# Mutating an antibody Fv against a bacterial decarboxylase

The target is 2-oxo-4-hydroxy-4-carboxy-5-ureidoimidazoline decarboxylase from Gammaproteobacteria, possibly a single domain of it.

Target sequence (residues carry no prefix): MNDRDAALAQALREGNARYEARFGRVFLIRAKGRSGEEILQALHARLENSDAQEVRAALEQLREITLLRLEGVISE

Starting Fv (heavy chain H: and light chain L:, each numbered sequentially): VH: QVQLQESGPGLVKPSETLSLTCTVSGSLLSLYDWHWVRQPPGKGLEGLGVIYYAGKESYNSALMSRVTISKDNSKSQVSLKMSSLTAADTAVYYCARDIFANLMDVWGQGTTVTVSS VL: DIQMTQSPSSLSASLGDRVTISCSASQGIGLELNWYQQKPDGTVKLLIYYANSLQSGVPSRFSGSGSGTDYTLTISSLQPEDIATYYCQQIGSPPGTFGGGTKLEIK

Predicted complex (target, then binder):
């Protein structure tokens, strides 16, 4: 893992810890099709949300994750 | 281990412009937000502004006409410029890393700036 | 801007004492509060974030609590290295504002 990849992984771990401290749950994001930088940018943005906005954002990501998983099963 | 080191002139004359540099090691500027905070003698901490990971800036409204924050990702440097100095600008100046939404988890050791005739 | 009031402004306590420092906001801030320690040499570090989450590397004798407008930093058993000035900071509404500080000394 190069220095940039290690630094990004560390920033994501730190951001996830902060997210869990603020919202009391793990950070949910549809990772397929996103780079690590895009995930970090999303984490920055989601940490600015109100509690109500963030519940809605998390549920939307859960919906996207669930749909992708279902598509994989159906396409077999 | 992340380290932040402020550098710049310790003594500056009134009406001049202060230029400070924060040199960052162990952390990439593009992954975090970066703050400048000052503390006048015998007083509390006062935030001056922030430069966000993507390059946008936000400033303390009381100071925004005089303060500019910039960064150079390739040199790992965050800079502060403050114009029209007065004795009230005498303070210890800190830079700090923000690990998202104003949580300053690593601070520099601070540099003392005295504004005097 | 949200005004932050810290009390007391200074405090003397004995080693081993339980120490409590208070911070009050002019309006509700929803746990959006950090605590910082500034040592006598000027070194500043983060202790507590989001009112009650302990920063990595901070001794477990430090804890935070509170809600709404009223927040507390507690040191369960005062140690010599805890001589410092403690600042709260609200981050719920821009600009983030610091309390006036509480200077802690050991008798």
């Amino acid at each position: 893992m190069n220095d940039r990849d290690a630094a990004l992984a560390q920033a994501l771990r730190e951001g996830n810890a902060r997210y869990e401290a603020r919202f009391g749950r793990v950070f949910l994001i549809r990772a397929k099709g996103r780079s690590g930088e895009e995930i970090l940018q999303a984490l920055h943005a989601r940490l600015e949300n109100s509690d109500a906005q963030e519940v809605r954002a998390a549920l939307e990501q859960l919906r996207e994750i669930t749909l992708l998983r279902l598509e994989g099963v159906i396409s077999e | 281990q992340v380290q932040l080191q402020e550098s710049g002139p310790g003594l500056v004359k009134p009406s001049e412009t202060l230029s400070l540099t924060c040199t960052v090691s162990g952390s990439l500027l593009s992954l975090y937000d970066w703050h400048w905070v000052r503390q006048p003698p015998g007083k509390g901490l006062e935030g001056l502004g922030v430069i966000y990971y993507a390059g946008k800036e936000s400033y303390n409204s009381a100071l925004m006409s005089r303060v500019t924050i910039s960064k150079d990702n390739s040199k790992s440097q965050v800079s502060l410029k403050m114009s029209s100095l007065t004795a009230a600008d005498t303070a210890v100046y800190y830079c700090a890393r923000d690990i998202f939404a104003n949580l300053m988890d690593v601070w520099g050791q601070g540099t003392t700036v005295t504004v005097s005739s | 801007d949200i005004q932050m009031t810290q009390s007391p402004s200074s405090l003397s306590a004995s080693l081993g004492d339980r120490v409590t420092i208070s911070c009050s906001a002019s309006q509700g801030i929803g746990l959006e509060l950090n605590w910082y320690q500034q040592k006598p040499d000027g070194t500043v570090k983060l202790l507590i974030y989001y009112a009650n989450s302990l920063q990595s590397g901070v001794p477990s004798r430090f804890s935070g609590s509170g809600s709404g407008t009223d927040y507390t930093l507690t040191i369960s058993s005062l140690q010599p290295e805890d001589i410092a000035t403690y600042y709260c900071q609200q981050i719920g509404s821009p600009p983030g504002t610091f309390g006036g500080g509480t200077k802690l000394e050991i008798k």

All structures and effects described here come from computation, not experiment.

## H:Y32W and H:Y53R

H:Y32W in CDR-H1 and H:Y53R in CDR-H2 are predicted to destabilize the complex severely. In the starting design, H:Tyr32 rests against target Ala11 and hydrogen-bonds to Glu14, while H:Tyr53 lies against Gln41 and His44. Tryptophan is bulkier and lacks the hydroxyl, which may matter, but the variant cannot be placed reliably on the target.

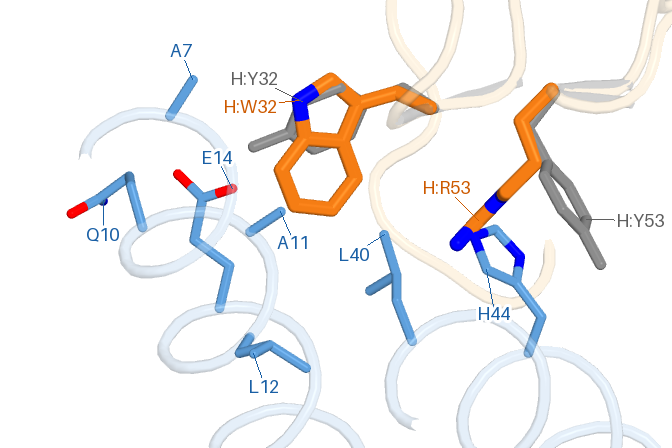
H:Y32W and H:Y53R are overlaid on the earlier pose, with old side chains gray, new ones orange and target residues, including Glu14 and His44, blue. Throughout, dashed lines are the polar contacts of just the one model drawn; the text follows the consensus of the predictions, so the two can differ.

## H:Y53L, H:F100S and H:L103G

Computed binding goes down with H:Y53L, H:F100S and H:L103G. In the original CDR-H3, H:Phe100 touches Gly15, Leu40, His44 and Leu47, and H:Leu103 meets Arg18. The smaller replacements plausibly bury less surface, although their placement is uncertain.

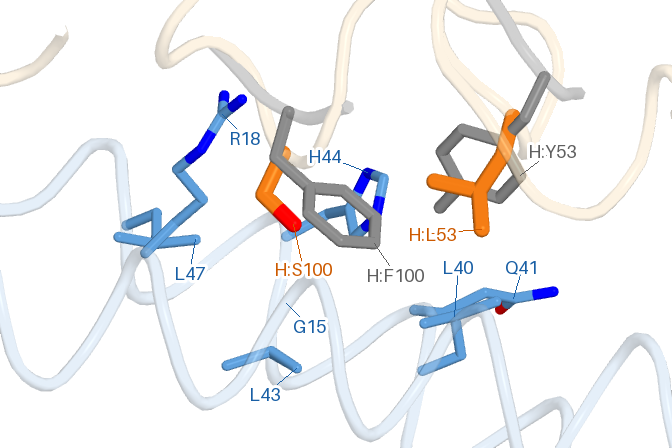
H:F100S and H:Y53L are shown with target Leu40, Gln41, His44 and Leu47.

## H:L31F, H:F100T and H:L103F

Combining H:L31F, H:F100T and H:L103F lowers computed binding. H:Leu31 of CDR-H1 originally occupies a nonpolar patch formed by Ala7, Leu8, Ala11 and Leu40. No dependable pose emerges to explain the loss, and the starting design remains the running best.

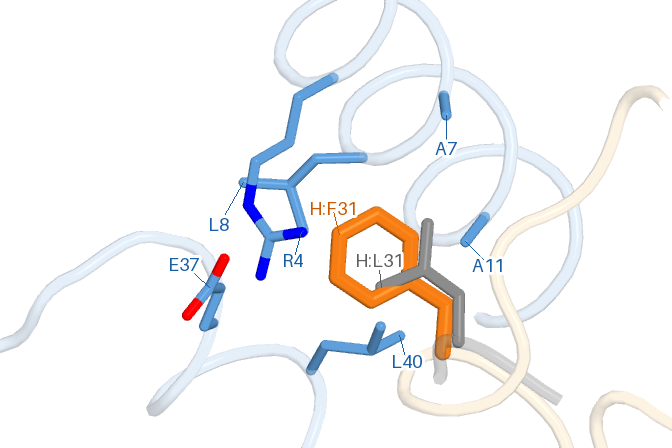
H:L31F is shown with target Ala7, Leu8, Ala11 and Leu40.

## H:L28F, H:L31Y and L:I91S

H:L28F, H:L31Y and L:I91S are predicted to stabilize the complex, giving a new running best. H:Tyr31 keeps most of leucine's nonpolar contacts and adds hydrogen bonds to Arg4 and Glu37, plus a backbone hydrogen bond with His44. A ring tipped with a hydroxyl seems well suited to this greasy patch with charged edges.

Nearby, H:Phe28 covers Arg4 and Ala7 as leucine did, and position 91 in CDR-L3 still only grazes Arg18. The tyrosine is the likeliest contributor, but its effect is not isolated.

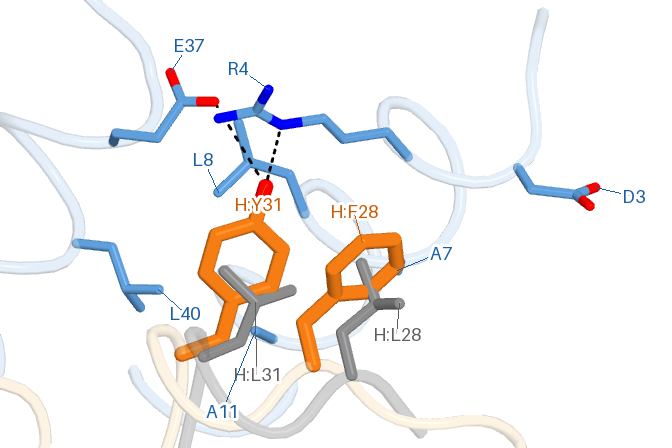
H:L31Y and H:L28F appear with target Arg4, Ala7, Glu37 and Leu40.

## H:D33Y and H:N102M

With H:D33Y in CDR-H1 and H:N102M in CDR-H3, computed binding falls. H:Tyr33 leans on His44, which aspartate hardly reached, while position 102 makes no lasting contact before or after. These contacts do not explain the decline.

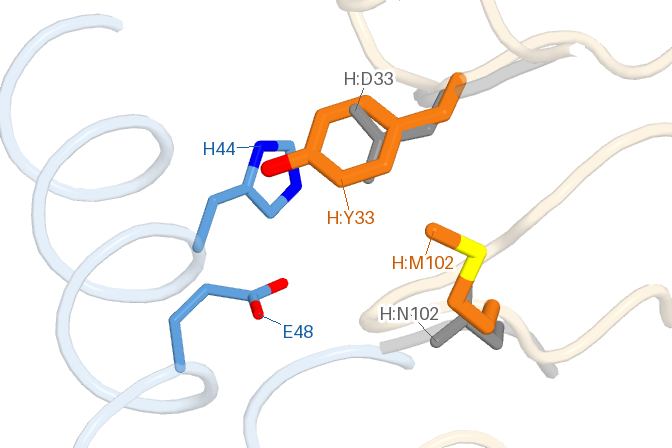
H:D33Y and H:N102M appear with target His44 and Glu48.

## H:D33Y, H:N102M and L:N52K

H:D33Y and H:N102M, joined by L:N52K in CDR-L2, are predicted to destabilize the complex relative to the running best. H:Tyr33 again meets His44, but the backbone hydrogen bond between H:Tyr31 and that histidine disappears. L:Lys52, like the asparagine it replaces, finds no steady partner on the target.

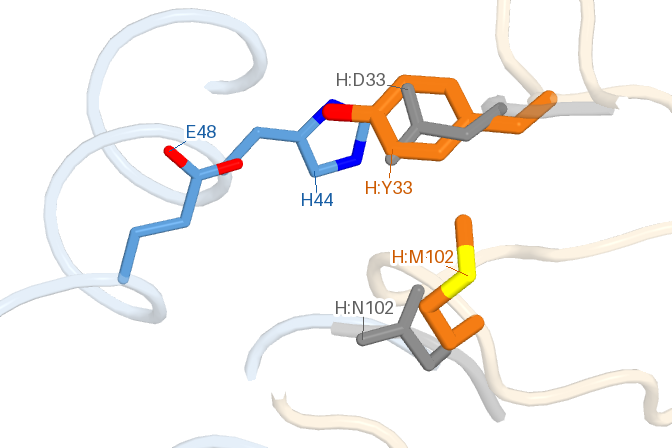
H:D33Y and H:N102M are drawn in this variant with target His44 and Glu48.

## H:Y52K, H:F100S and H:N102M

Computed binding goes up with H:Y52K, H:F100S and H:N102M, and all three are carried forward. In CDR-H2, H:Lys52 forms a salt bridge with Glu48, where tyrosine had no steady contact. H:Ser100 retains only Leu47 from phenylalanine's broad footprint, and H:Met102 stays unengaged.

Meanwhile, H:Ile99 gains contacts with Ala11 and Arg18 and a backbone hydrogen bond with His44. Since H:F100S also appeared in a rejected variant, giving up the ring may pay only alongside compensation such as the new charge pair.

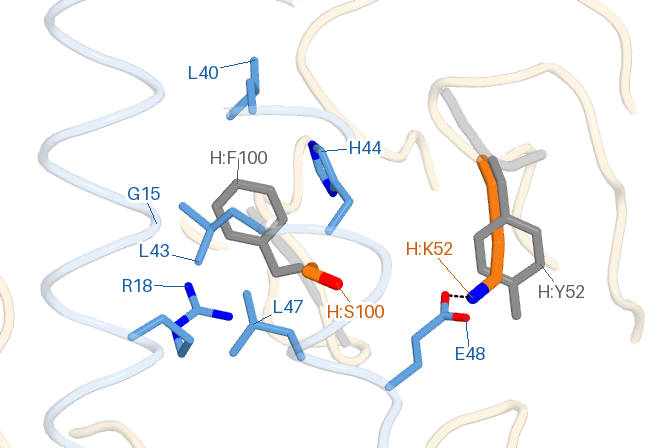
H:F100S and H:Y52K are shown with target His44, Leu47 and Glu48.

## H:Y32F, H:D98W and H:D105L

H:Y32F with the CDR-H3 mutations H:D98W and H:D105L sends computed binding sharply down. Lacking the hydroxyl, H:Phe32 keeps Ala11 but loses the hydrogen bond to Glu14. H:Trp98 gives up aspartate's faint contact with Arg18, and H:Ile99 and H:Leu103 lose that arginine too. H:Leu105 removes a negative charge beside Glu14, yet surrounding a carboxylate with nonpolar groups may cost more than that relief provides.

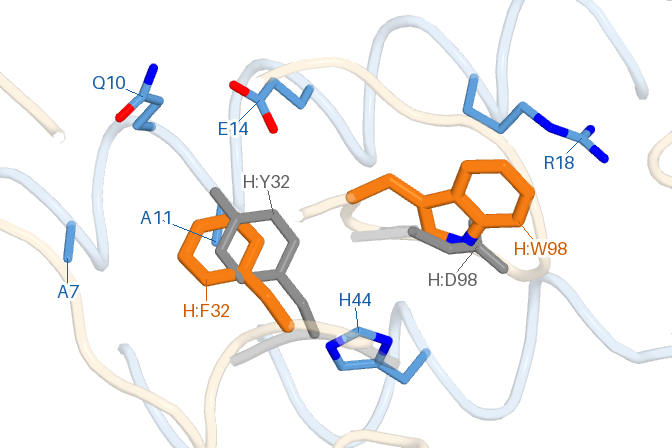
H:Y32F and H:D98W appear with target Ala11, Glu14 and Arg18.

## H:Y31W, H:I99Y and L:Y50Q

A large destabilization is predicted for H:Y31W, H:I99Y and L:Y50Q. H:Trp31 covers the nonpolar patch but makes none of tyrosine's hydrogen bonds. H:Tyr99 leaves isoleucine's partners Ala11, Glu14 and Arg18 to lie against Gly15, His44 and Leu47. In CDR-L2, L:Gln50 still touches Ala21 and Arg22 but drops the hydrogen bond to the Arg22 backbone. H:Tyr32 also loses its bond to Glu14, suggesting that the larger rings disturb their neighbors.

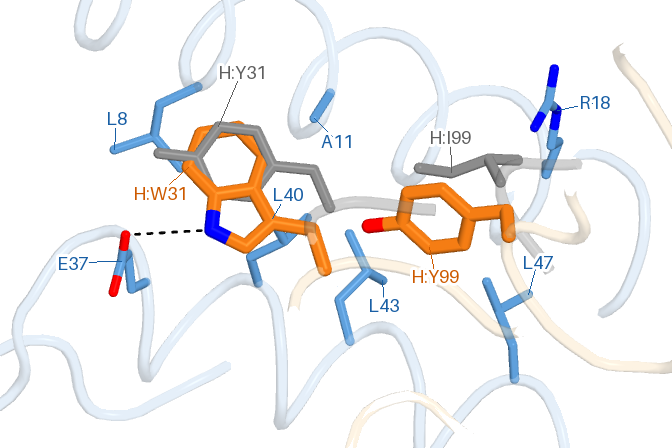
H:Y31W and H:I99Y are drawn with target Leu8, Arg18, Glu37 and Leu47.

## H:F28A, H:Y53F and H:L103A

H:F28A, H:Y53F and H:L103A reduce computed binding. H:Ala28 no longer reaches Asp3, Arg4 or Ala7, a plausible source of the loss. H:Phe53 preserves the contacts with Gln41 and His44, while H:Ala103 trades packing against Arg18 for a backbone hydrogen bond. L:Tyr50 also loses its bond to Arg22.

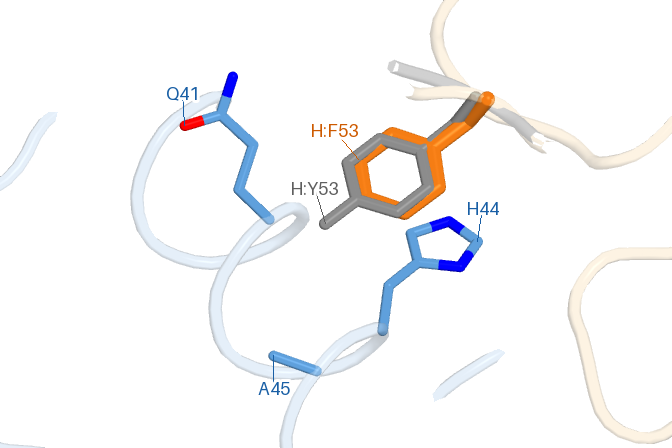
H:Y53F is shown with target Gln41, His44 and Ala45.

## H:L103N, H:D105N and L:Y49K

Computed binding drops steeply with H:L103N, H:D105N and the framework mutation L:Y49K. L:Tyr49 spanned Arg18 and Ala21, whereas lysine keeps only Ala21 and may be repelled by the arginine. H:Asn103 still meets Arg18, and the bond from L:Tyr50 to Arg22 is lost. H:Asn105 removes the like charge near Glu14, which again fails to offset the other changes.

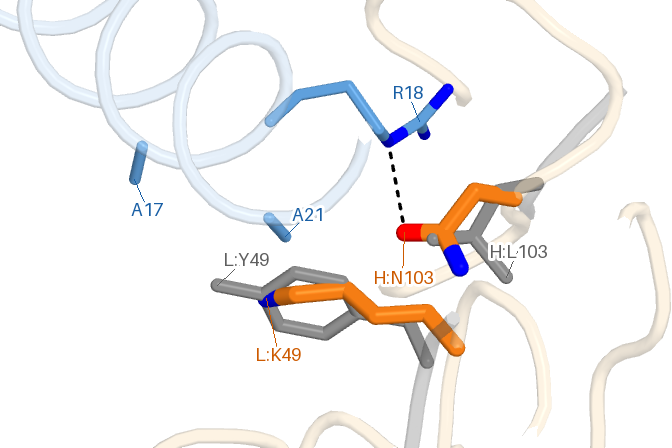
L:Y49K and H:L103N appear with target Ala17, Arg18 and Ala21.

## H:Y53F, H:L103F and L:Y49F

Together, H:Y53F, H:L103F and L:Y49F are predicted to destabilize the complex greatly. Each phenylalanine keeps its predecessor's partners, so the local contacts explain little. Elsewhere, H:Tyr31 loses its backbone bond with His44 and H:Ile99 leaves Ala11, hinting at a shifted fit.

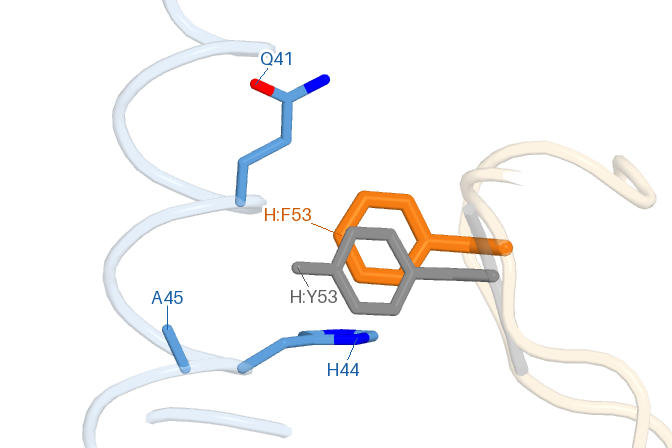
H:Y53F is drawn in this variant with target Gln41, His44 and Ala45.

## H:D33Y, H:A101I and H:L103G

H:D33Y, H:A101I and H:L103G raise computed binding and join the running best. H:Tyr33 lies against His44 and this time hydrogen-bonds to Glu48, against which H:Lys52 now also packs. The lysine, absent from the earlier H:D33Y variants, may hold Glu48 within reach of the hydroxyl.

In CDR-H3, neither H:Ile101 nor H:Gly103 engages the target, but H:Met102 takes over the Arg18 contact from the removed leucine. The gain comes despite lost hydrogen bonds at H:Ile99 and L:Tyr50.

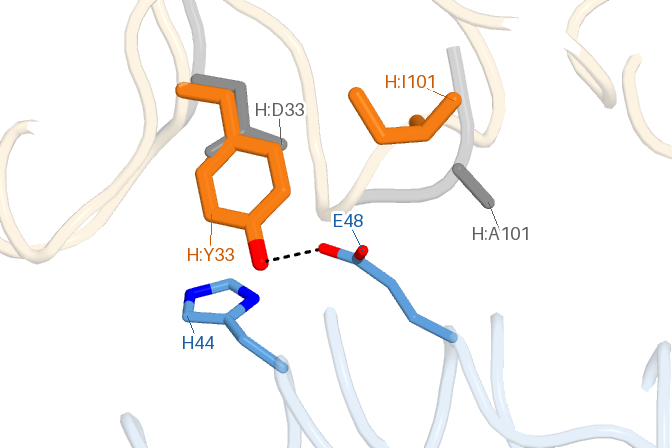
H:D33Y and H:A101I are shown with target His44 and Glu48.

## H:Y53S and H:R97K

The pair H:Y53S and H:R97K is predicted to stabilize the complex and is kept. H:Ser53 exchanges tyrosine's contact with Gln41 for a hydrogen bond to His44, while H:Lys97 in CDR-H3 preserves arginine's salt bridge with Glu14.

The backbone bond with His44 passes from H:Tyr31 to H:Ile99, and H:Tyr31 regains a hydrogen bond to Arg4. The smaller side chains may let the loops resettle.

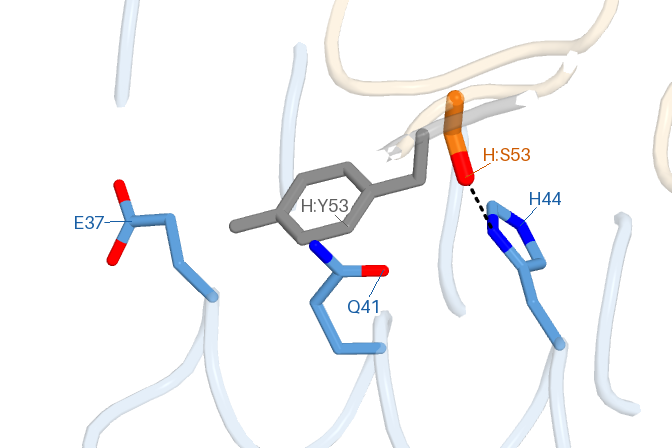
H:Y53S appears with target Glu37, Gln41 and His44.

## H:S53I, H:E57T and H:D105F

Computed binding declines with H:S53I, H:E57T and H:D105F. H:Ile53 replaces the hydrogen bond to His44 with nonpolar contacts to Leu40 and His44, and position 57 in CDR-H2 remains out of contact. H:Phe105 merely brushes Glu14 and Arg18, while the H:Lys97 salt bridge breaks. The added packing apparently does not repay the polar losses.

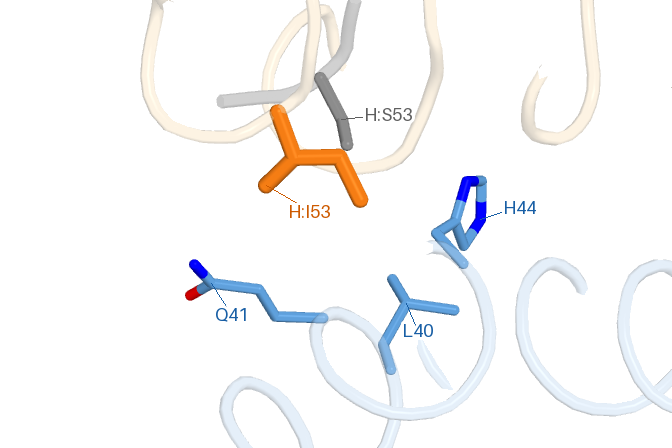
H:S53I is drawn with target Leu40, Gln41 and His44.

## H:D105F and L:S53A

H:D105F with L:S53A in CDR-L2 leaves computed binding essentially unchanged, so the running best stands. The like charge near Glu14 goes, but so does the H:Lys97 salt bridge. L:Ala53 loses serine's slight contact with Ala21, and L:Glu32 gains a salt bridge with Arg22. These effects may cancel, which points toward H:S53I as the liability in the previous variant, without proving it.

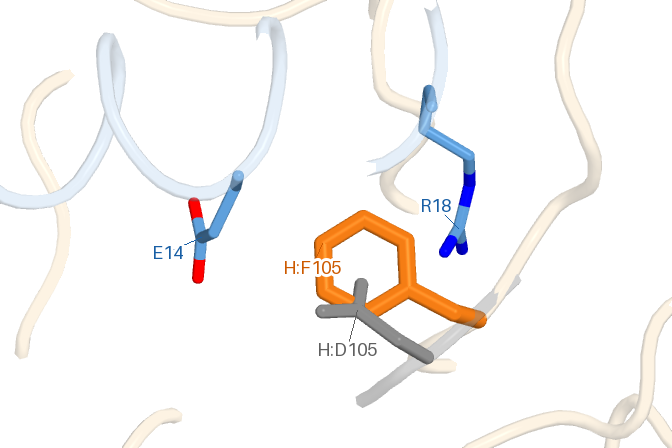
H:D105F is shown with target Glu14 and Arg18.

## The resulting design

The overall best is the variant that introduces H:Y53S and H:R97K. It also carries H:L28F, H:L31Y, H:D33Y, H:Y52K, H:F100S, H:A101I, H:N102M, H:L103G and L:I91S. Its computed binding is far above that of the starting design, and its interface is predicted with confidence.

Final sequence: VH: QVQLQESGPGLVKPSETLSLTCTVSGSFLSYYYWHWVRQPPGKGLEGLGVIKSAGKESYNSALMSRVTISKDNSKSQVSLKMSSLTAADTAVYYCAKDISIMGMDVWGQGTTVTVSS VL: DIQMTQSPSSLSASLGDRVTISCSASQGIGLELNWYQQKPDGTVKLLIYYANSLQSGVPSRFSGSGSGTDYTLTISSLQPEDIATYYCQQSGSPPGTFGGGTKLEIK

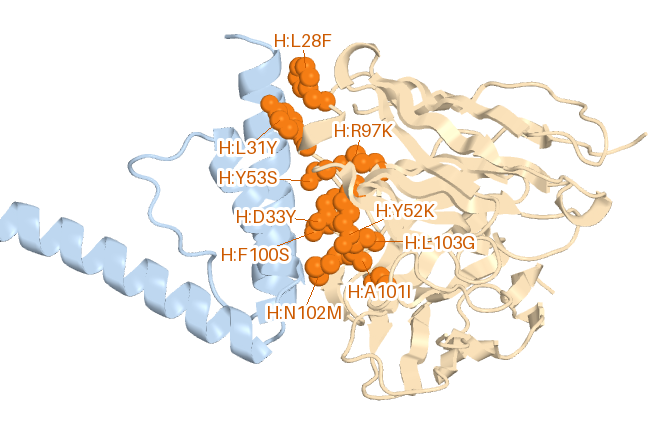
The whole final complex shows the target in pale blue, the binder in pale orange and side chains that differ from the start as orange spheres.

## What this target wants from a binder

The predictions favor side chains that cover the target's helices while pairing with their charged residues. In CDR-H1, that means a large nonpolar residue such as H:Phe28 against Arg4 and Ala7, H:Tyr31 reaching across the nonpolar patch to Arg4 and Glu37, and tyrosines at heavy positions 32 and 33. Target Glu14 and Glu48 each receive a hydroxyl and a positive charge, the former from H:Tyr32 and H:Lys97, the latter from H:Tyr33 and H:Lys52.

Around His44, the favored combination has the small, polar H:Ser53 and H:Ser100, with a backbone hydrogen bond involving H:Ile99. H:Met102, L:Tyr49 and L:Tyr50 together cover Arg18, Ala21 and Arg22.

The predictions disfavor combinations that replace the tyrosines at heavy positions 31 and 32 or light positions 49 and 50, truncate H:Phe28, or put bulky rings at heavy positions 98 and 99. No variant that removes the charge of H:Asp105 improves computed binding, despite its closeness to Glu14. Because the mutations come in groups, these preferences hold best for residues in combination.